User: How can a small helical binder grip a site built from strands and loops, where exposed backbone, charged groups and greasy side chains lie side by side? The target is a DUF2188 domain-containing protein from Nitrospiraceae.

Target sequence: MAEWVTYKNHKIKACSQHLGGDQWSPKALAWLSEGGRAPMKTLEGESHEVRDTEKKANEIALGKAKKWIDQHQ

Starting minibinder, 91 residues: ESVLAAIARVRRYLERQRDYLLKKTLANFNRQLDDLRDFHDENGPSEIQKMYLIKPIKTVFGDAKRKVAKNKAAMAAAASGLGPAAAAHHQ

Folding the sequences together gives this model.
Amino acid sequence: MAEWVTYKNHKIKACSQHLGGDQWSPKALAWLSEGGRAPMKTLEGESHEVRDTEKKANEIALGKAKKWIDQHQ
Amino acid sequence: ESVLAAIARVRRYLERQRDYLLKKTLANFNRQLDDLRDFHDENGPSEIQKMYLIKPIKTVFGDAKRKVAKNKAAMAAAASGLGPAAAAHHQ
């Protein structure tokens, strides 16, 4: 299980969804680490981003979350 | 309904339906609920926190219900002789 990662005043948790078998869909939660009242954003992968391990899917999810954070600065 | 009560309701549903879920899939649903509980615990209770957590909790619940329904239908099809291939694909 991935730990919460701090990135540019946000916390990110990769929490990819098991679809069955060796299929994991990228998913991550992100929010501002300050204030405690900021919206929580869910980042989800596309169908072509499904991977055969949770670790690989989590790596994609983390990347998507960091990109989203960069775009909302 | 509080965030923790909503999470507990989904966990009870998962336990009631455990025979219709793969153990790995069940563990993944419970882990998603653990992540939401950890967010709640870290940030403390607030009206705003509740606003952001209720929808994700309901999404986990909805995903679980759909997966259970799909697996129940596959098991029913297998029992009626419609095809074991359908049952195998509903995990």

Reply: Polar groups that give up water need new partners, while nonpolar surfaces need a close fit. All the structures and outcomes here are computed, from an assessment of the predicted interface, and none is measured.

User: What does the binder swap p.Tyr52His do in helix 3?

Reply: The starting design has no reliable placement on the target, so Tyr52 has no assignable partners. The mutant comes out behind in the prediction. Its placement is also uncertain, so contacts cannot explain the difference, and the start remains the running best.

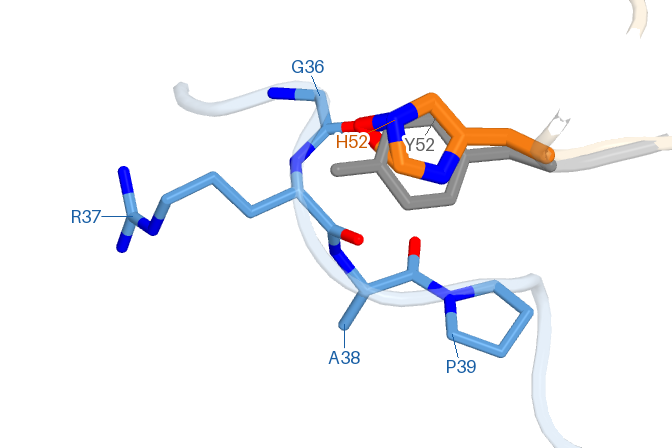
Binder swap p.Tyr52His, with the old binder laid onto the new pose, shows the old side chain in gray, the new in orange, and target Gly36, Arg37, Ala38 and Pro39 in blue. Here and below, any dashes link polar atoms that lie close in one sampled model; the text counts only contacts that most of the models share.

User: What about p.Leu22Glu, in the loop before helix 2?

Reply: Leu22 likewise has no dependable contacts. This swap is predicted to boost binding greatly, and the mutant becomes the running best. Glu22 lies against target Gly20 and hydrogen-bonds to the backbone of target Gly21. Glycine leaves backbone accessible, and a carboxylate can accept a bond that leucine's side chain cannot, which may help anchor the binder.

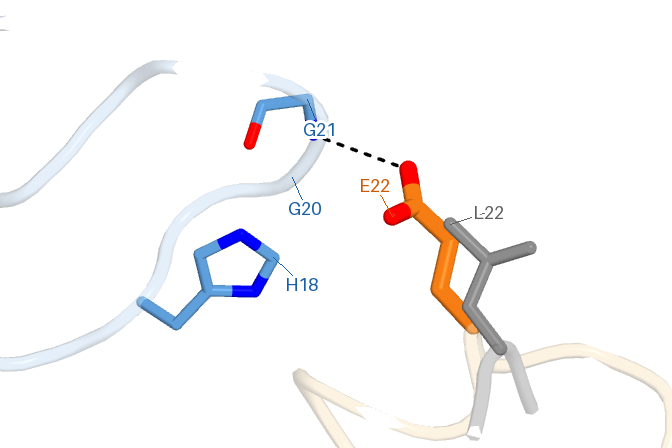
Binder swap p.Leu22Glu is shown with target His18, Gly20 and Gly21.

User: And p.Glu22Ala together with p.Gln32Phe?

Reply: Glu22 holds that glycine stretch, while Gln32 in helix 2 hydrogen-bonds to target Gln17 and Lys27. The modelled interaction gets much weaker. No trustworthy pose remains, plausibly because neither new side chain can hydrogen-bond, though the pair does not reveal each swap's share.

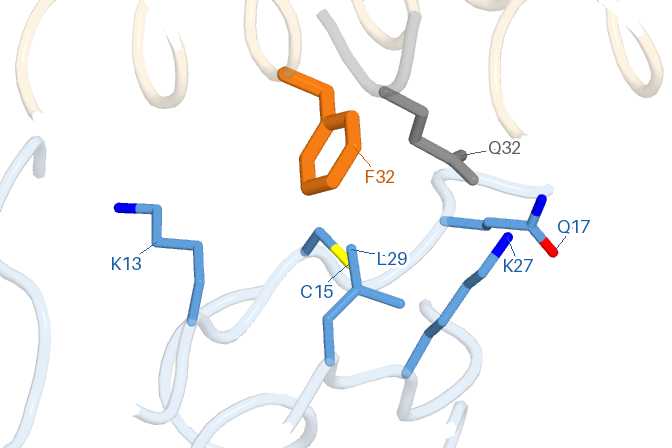
Binder swap p.Gln32Phe appears among target Lys13, Cys15, Gln17, Lys27 and Leu29.

User: How do p.Lys24Ala and p.Leu36Met fare together in helix 2?

Reply: Lys24 rests against target His18 and Trp24, and Leu36 against target Met40. This mutant is expected to be a weaker binder than the running best. Met36 reaches target Leu29 as well as Met40, but Ala24 only grazes His18. Losing lysine's long chain across the rings may outweigh anything methionine adds, although neither swap is isolated.

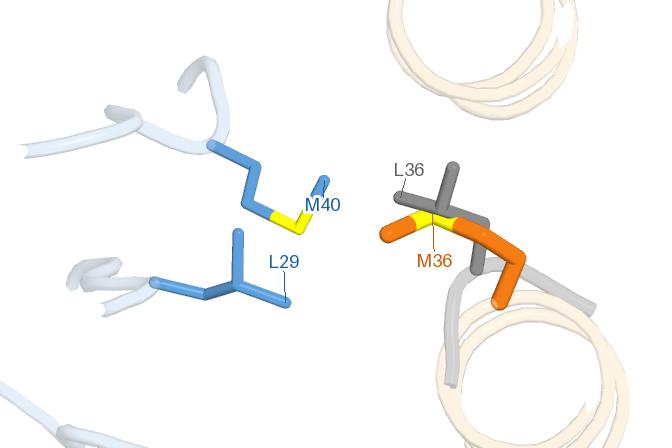
Binder swap p.Leu36Met is drawn beside target Leu29 and Met40.

User: What happens with p.Asp35Leu?

Reply: Asp35, in helix 2, sits against target Lys13 and forms a salt bridge with it. The swap is predicted to diminish binding sharply. The binder has no convincing placement afterward, probably because leucine, though similar in shape, offers the lysine no opposite charge.

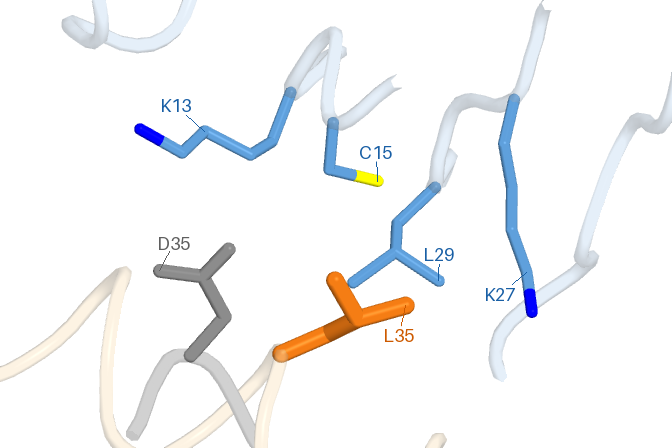
Binder swap p.Asp35Leu is shown with target Lys13, Cys15, Lys27 and Leu29.

User: What of p.Asn28His combined with p.Tyr52Asp?

Reply: Asn28, in helix 2, hydrogen-bonds to target Gln17 and to the backbone of Ser16 and His18. Tyr52 leans on target Ala38 and Pro39. The pair comes out far behind in the prediction, with no reliable pose. Histidine may fit the strand poorly, and aspartate lacks tyrosine's broad packing surface, so either could be responsible.

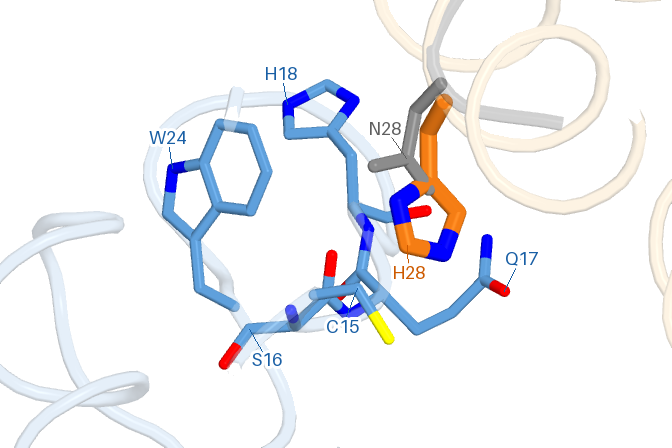
Binder swap p.Asn28His, with the mutant laid onto the earlier design's pose, appears near target Ser16, Gln17 and His18.

User: How does p.Val60Leu compare?

Reply: Val60, in helix 3, just brushes target Lys27. The modelled interaction gets stronger, so Leu60 joins Glu22 in the running best. Leucine lightly touches target Gln17 as well as Lys27. Its longer reach or greater preference for helices may help, since such faint contacts explain little.

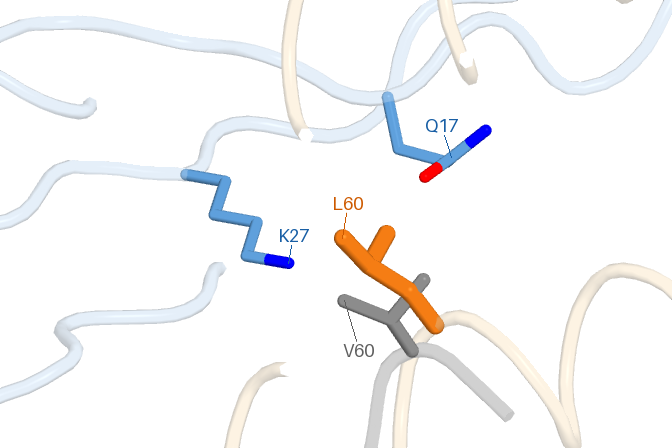
Binder swap p.Val60Leu is drawn with target Gln17 and Lys27.

User: And p.Asn28Tyr by itself?

Reply: Asn28 makes those hydrogen bonds along target Ser16, Gln17 and His18. A much weaker binder is expected. Tyr28 presses against Ser16 and Gln17 and bonds to target Lys27, but the backbone bonds vanish, and binder Phe29 and Gln32 lose their hold on Gln17. As with histidine, a ring seems a poor substitute for the compact amide.

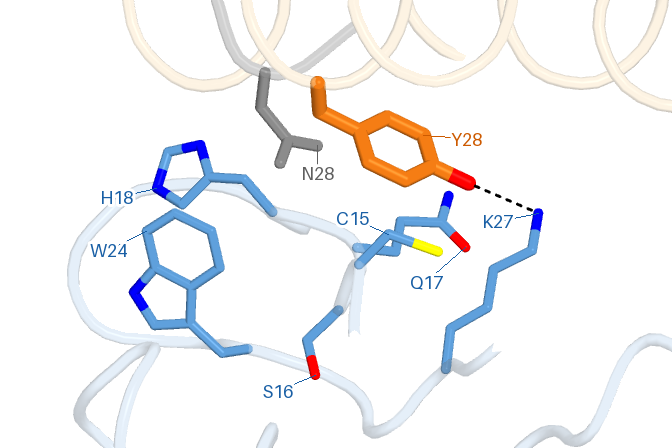
Binder swap p.Asn28Tyr appears with target Ser16, Gln17, His18 and Lys27.

User: What does p.Lys67Leu do?

Reply: Lys67, in helix 3, hydrogen-bonds to the backbone of target Leu19. The mutant comes out ahead in the prediction and becomes the running best. Leu67 nestles against Leu19, and binder Thr25 settles onto target His18. This packing likely outweighs both the lost bond and a new approach of like charges, binder Asp63 and target Glu44.

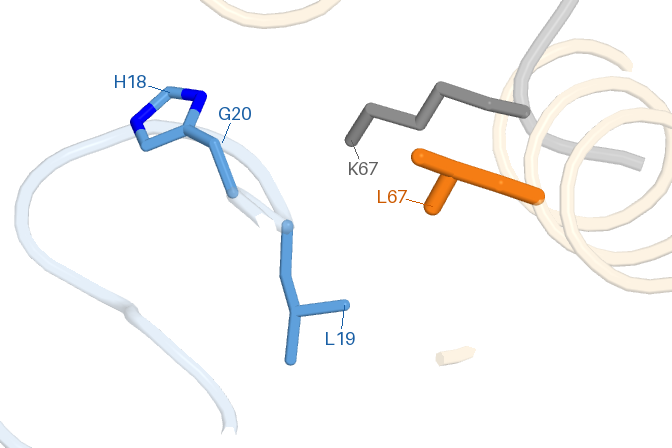
Binder swap p.Lys67Leu is shown beside target His18, Leu19 and Gly20.

User: What about p.Glu42Trp?

Reply: Glu42, in helix 2, has no lasting contact with the target. Predicted binding stays about level, and the running best stands. Tryptophan finds no consistent partner either, so its extra surface apparently goes unused.

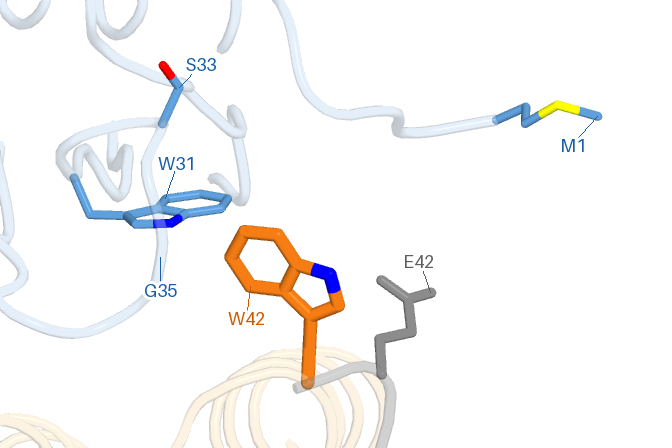
Binder swap p.Glu42Trp is drawn with target Met1, Trp31, Ser33 and Gly35.

User: And p.Thr25Ser?

Reply: Thr25, in helix 2, lies against target His18 and hydrogen-bonds to it through both backbone and side chain. The prediction is roughly a tie, so threonine stays. Serine retains a hydrogen bond to His18, which may suffice, even though binder Tyr52 lets go of target Arg37 and binder Leu67 leaves target Leu19.

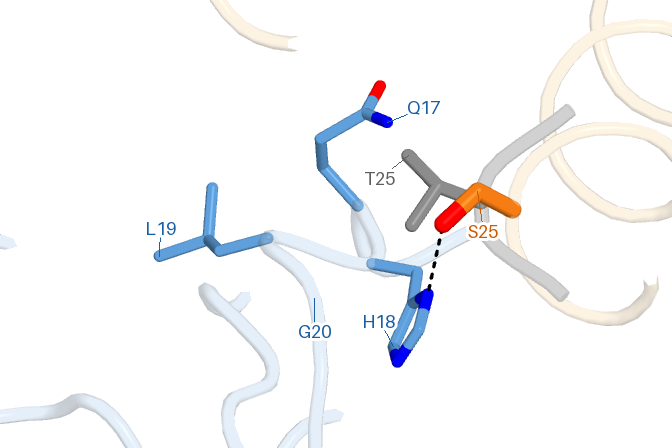
Binder swap p.Thr25Ser appears alongside target Gln17, His18, Leu19 and Gly20.

User: How does p.Asp38Val fare?

Reply: Asp38, in helix 2, only skims target Met1. The modelled interaction is essentially unchanged, and the swap is not kept. Valine makes no persistent contact, suggesting that this position lies at the fringe of the interface.

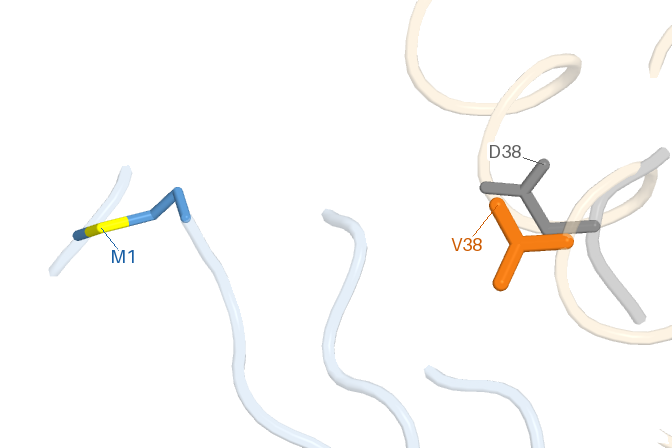
Binder swap p.Asp38Val is shown with target Met1.

User: What happens with p.Leu53Val?

Reply: Leu53, in helix 3, rests on target Met40. The mutant is expected to bind about as well as the running best, which keeps leucine. The shorter valine no longer reaches the target consistently, so that particular contact seems to contribute little.

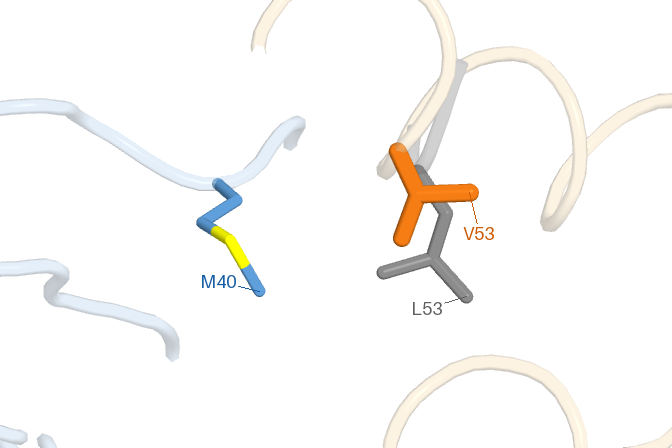
Binder swap p.Leu53Val is drawn beside target Met40.

User: What about p.Pro45Leu with p.Tyr52Gln?

Reply: Pro45, in the loop between helices 2 and 3, has no regular partner. Tyr52 lies across target Trp31, Arg37, Ala38 and Pro39 and bonds to the Arg37 backbone. Together the swaps are predicted to boost binding, and both enter the running best.

Leu45 now covers Trp31. Gln52 hydrogen-bonds to Trp31 and the backbone of target Gly36 and Ala38, stays against Ala38 and Pro39, and pairs its own backbone with that of target Met40. Binder Lys55 also meets Pro39, and binder Thr59 meets target Thr42. Leucine may take over nonpolar packing while glutamine satisfies the loop's polar groups, but neither earns the credit alone.

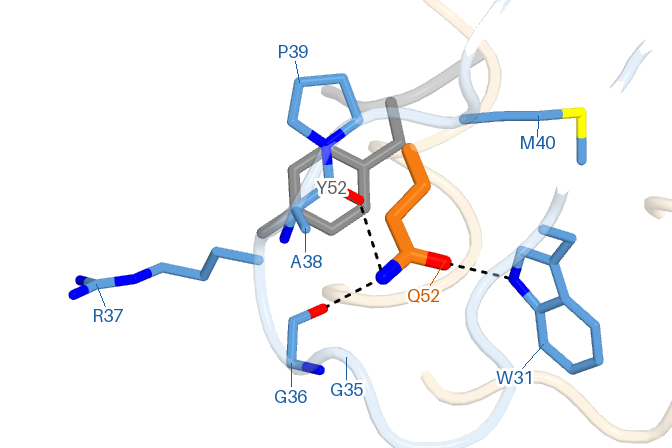
Binder swap p.Tyr52Gln appears with target Trp31 and the loop from Gly35 to Met40.

User: And p.Thr25Ile plus p.Arg31Phe?

Reply: Thr25 bonds to target His18, and Arg31, also in helix 2, forms a salt bridge with target Glu54. This mutant falls far behind in the prediction. Its position on the target becomes uncertain. Lost polar bonds or ill-fitting bulk could explain that, at either position.

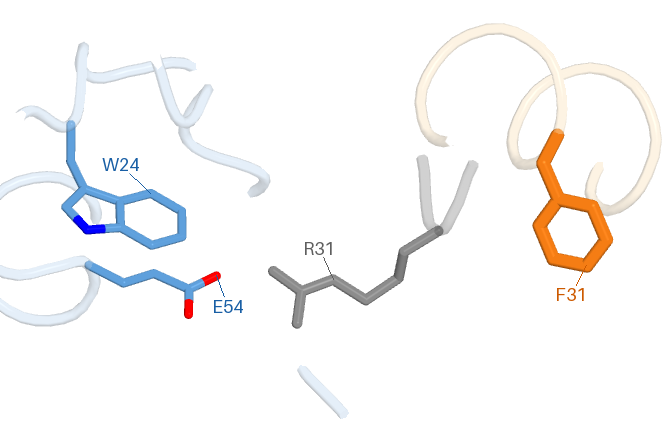
Binder swap p.Arg31Phe, with the mutant laid onto the earlier design's pose, is shown near target Trp24 and Glu54.

User: What does p.Gln32Leu do?

Reply: Gln32 links target Gln17 and Lys27 by hydrogen bonds. The modelled interaction gets far weaker. Leu32 touches target Cys15 instead, while binder Leu45 and Gln52 lose their contacts with target Trp31, and binder Ile48 leaves target Arg37. The amide probably keeps the wider interface aligned, which also fits the mutant containing Phe32.

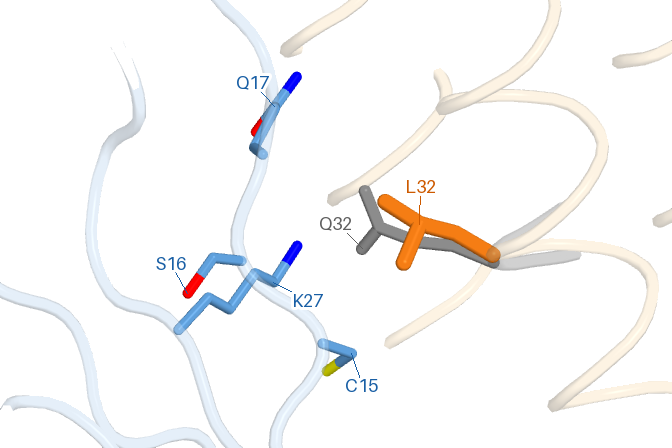
Binder swap p.Gln32Leu is drawn among target Cys15, Ser16, Gln17 and Lys27.

User: How does p.Arg31Gln compare?

Reply: Arg31 pairs its charge with target Glu54. Predicted binding hardly moves, and arginine stays. Gln31 gives up the salt bridge and lies against target Met1. The bridge therefore looks dispensable, and its loss alone is unlikely to explain the mutant carrying Ile25 and Phe31.

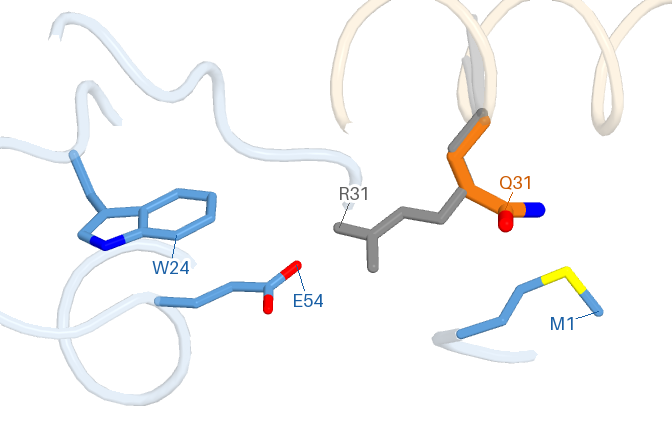
Binder swap p.Arg31Gln appears with target Met1, Trp24 and Glu54.

User: Which design is best overall?

Reply: It carries p.Leu22Glu, p.Pro45Leu, p.Tyr52Gln, p.Val60Leu and p.Lys67Leu. It has a confidently modelled interface and is expected to be a much stronger binder than the start.

Final sequence: ESVLAAIARVRRYLERQRDYLEKKTLANFNRQLDDLRDFHDENGLSEIQKMQLIKPIKTLFGDAKRLVAKNKAAMAAAASGLGPAAAAHHQ

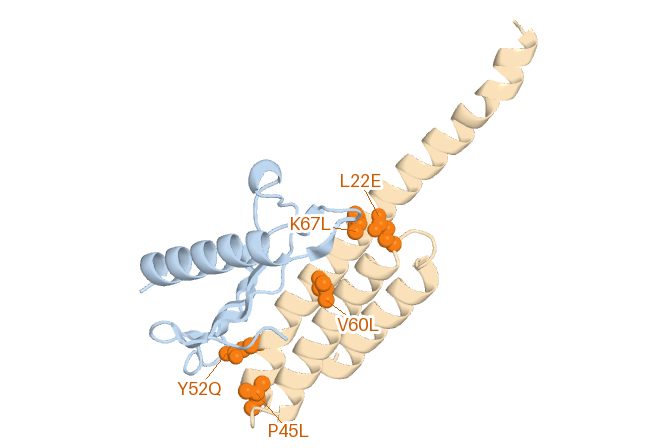
The whole final complex shows the target in pale blue and the binder in pale orange, with side chains that differ from the start as orange spheres.

User: What does this target want from a binder?

Reply: The predictions favor a polar core on binder helix 2: a compact amide at Asn28 for the target strand from Ser16 to His18, a longer amide at Gln32 for target Gln17 and Lys27, and an acid at Asp35 for target Lys13. Nearby, they favor binder Glu22 against the target's glycines, with threonine or serine at position 25 bonding to target His18.

Around that core, they favor binder Leu67 against target Leu19, leucine at position 60, and Leu45 together with Gln52 for target Trp31 and the adjoining loop. Binder positions 31, 38, 42 and 53 tolerate the single swaps tried, without clear gain.

They disfavor rings at binder position 28, nonpolar replacements at 32 and 35, and the pairs Ala24 with Met36 and Ile25 with Phe31. Added hydrophobic surface seems to help predicted binding where it meets a partner and leaves the central polar bonds intact.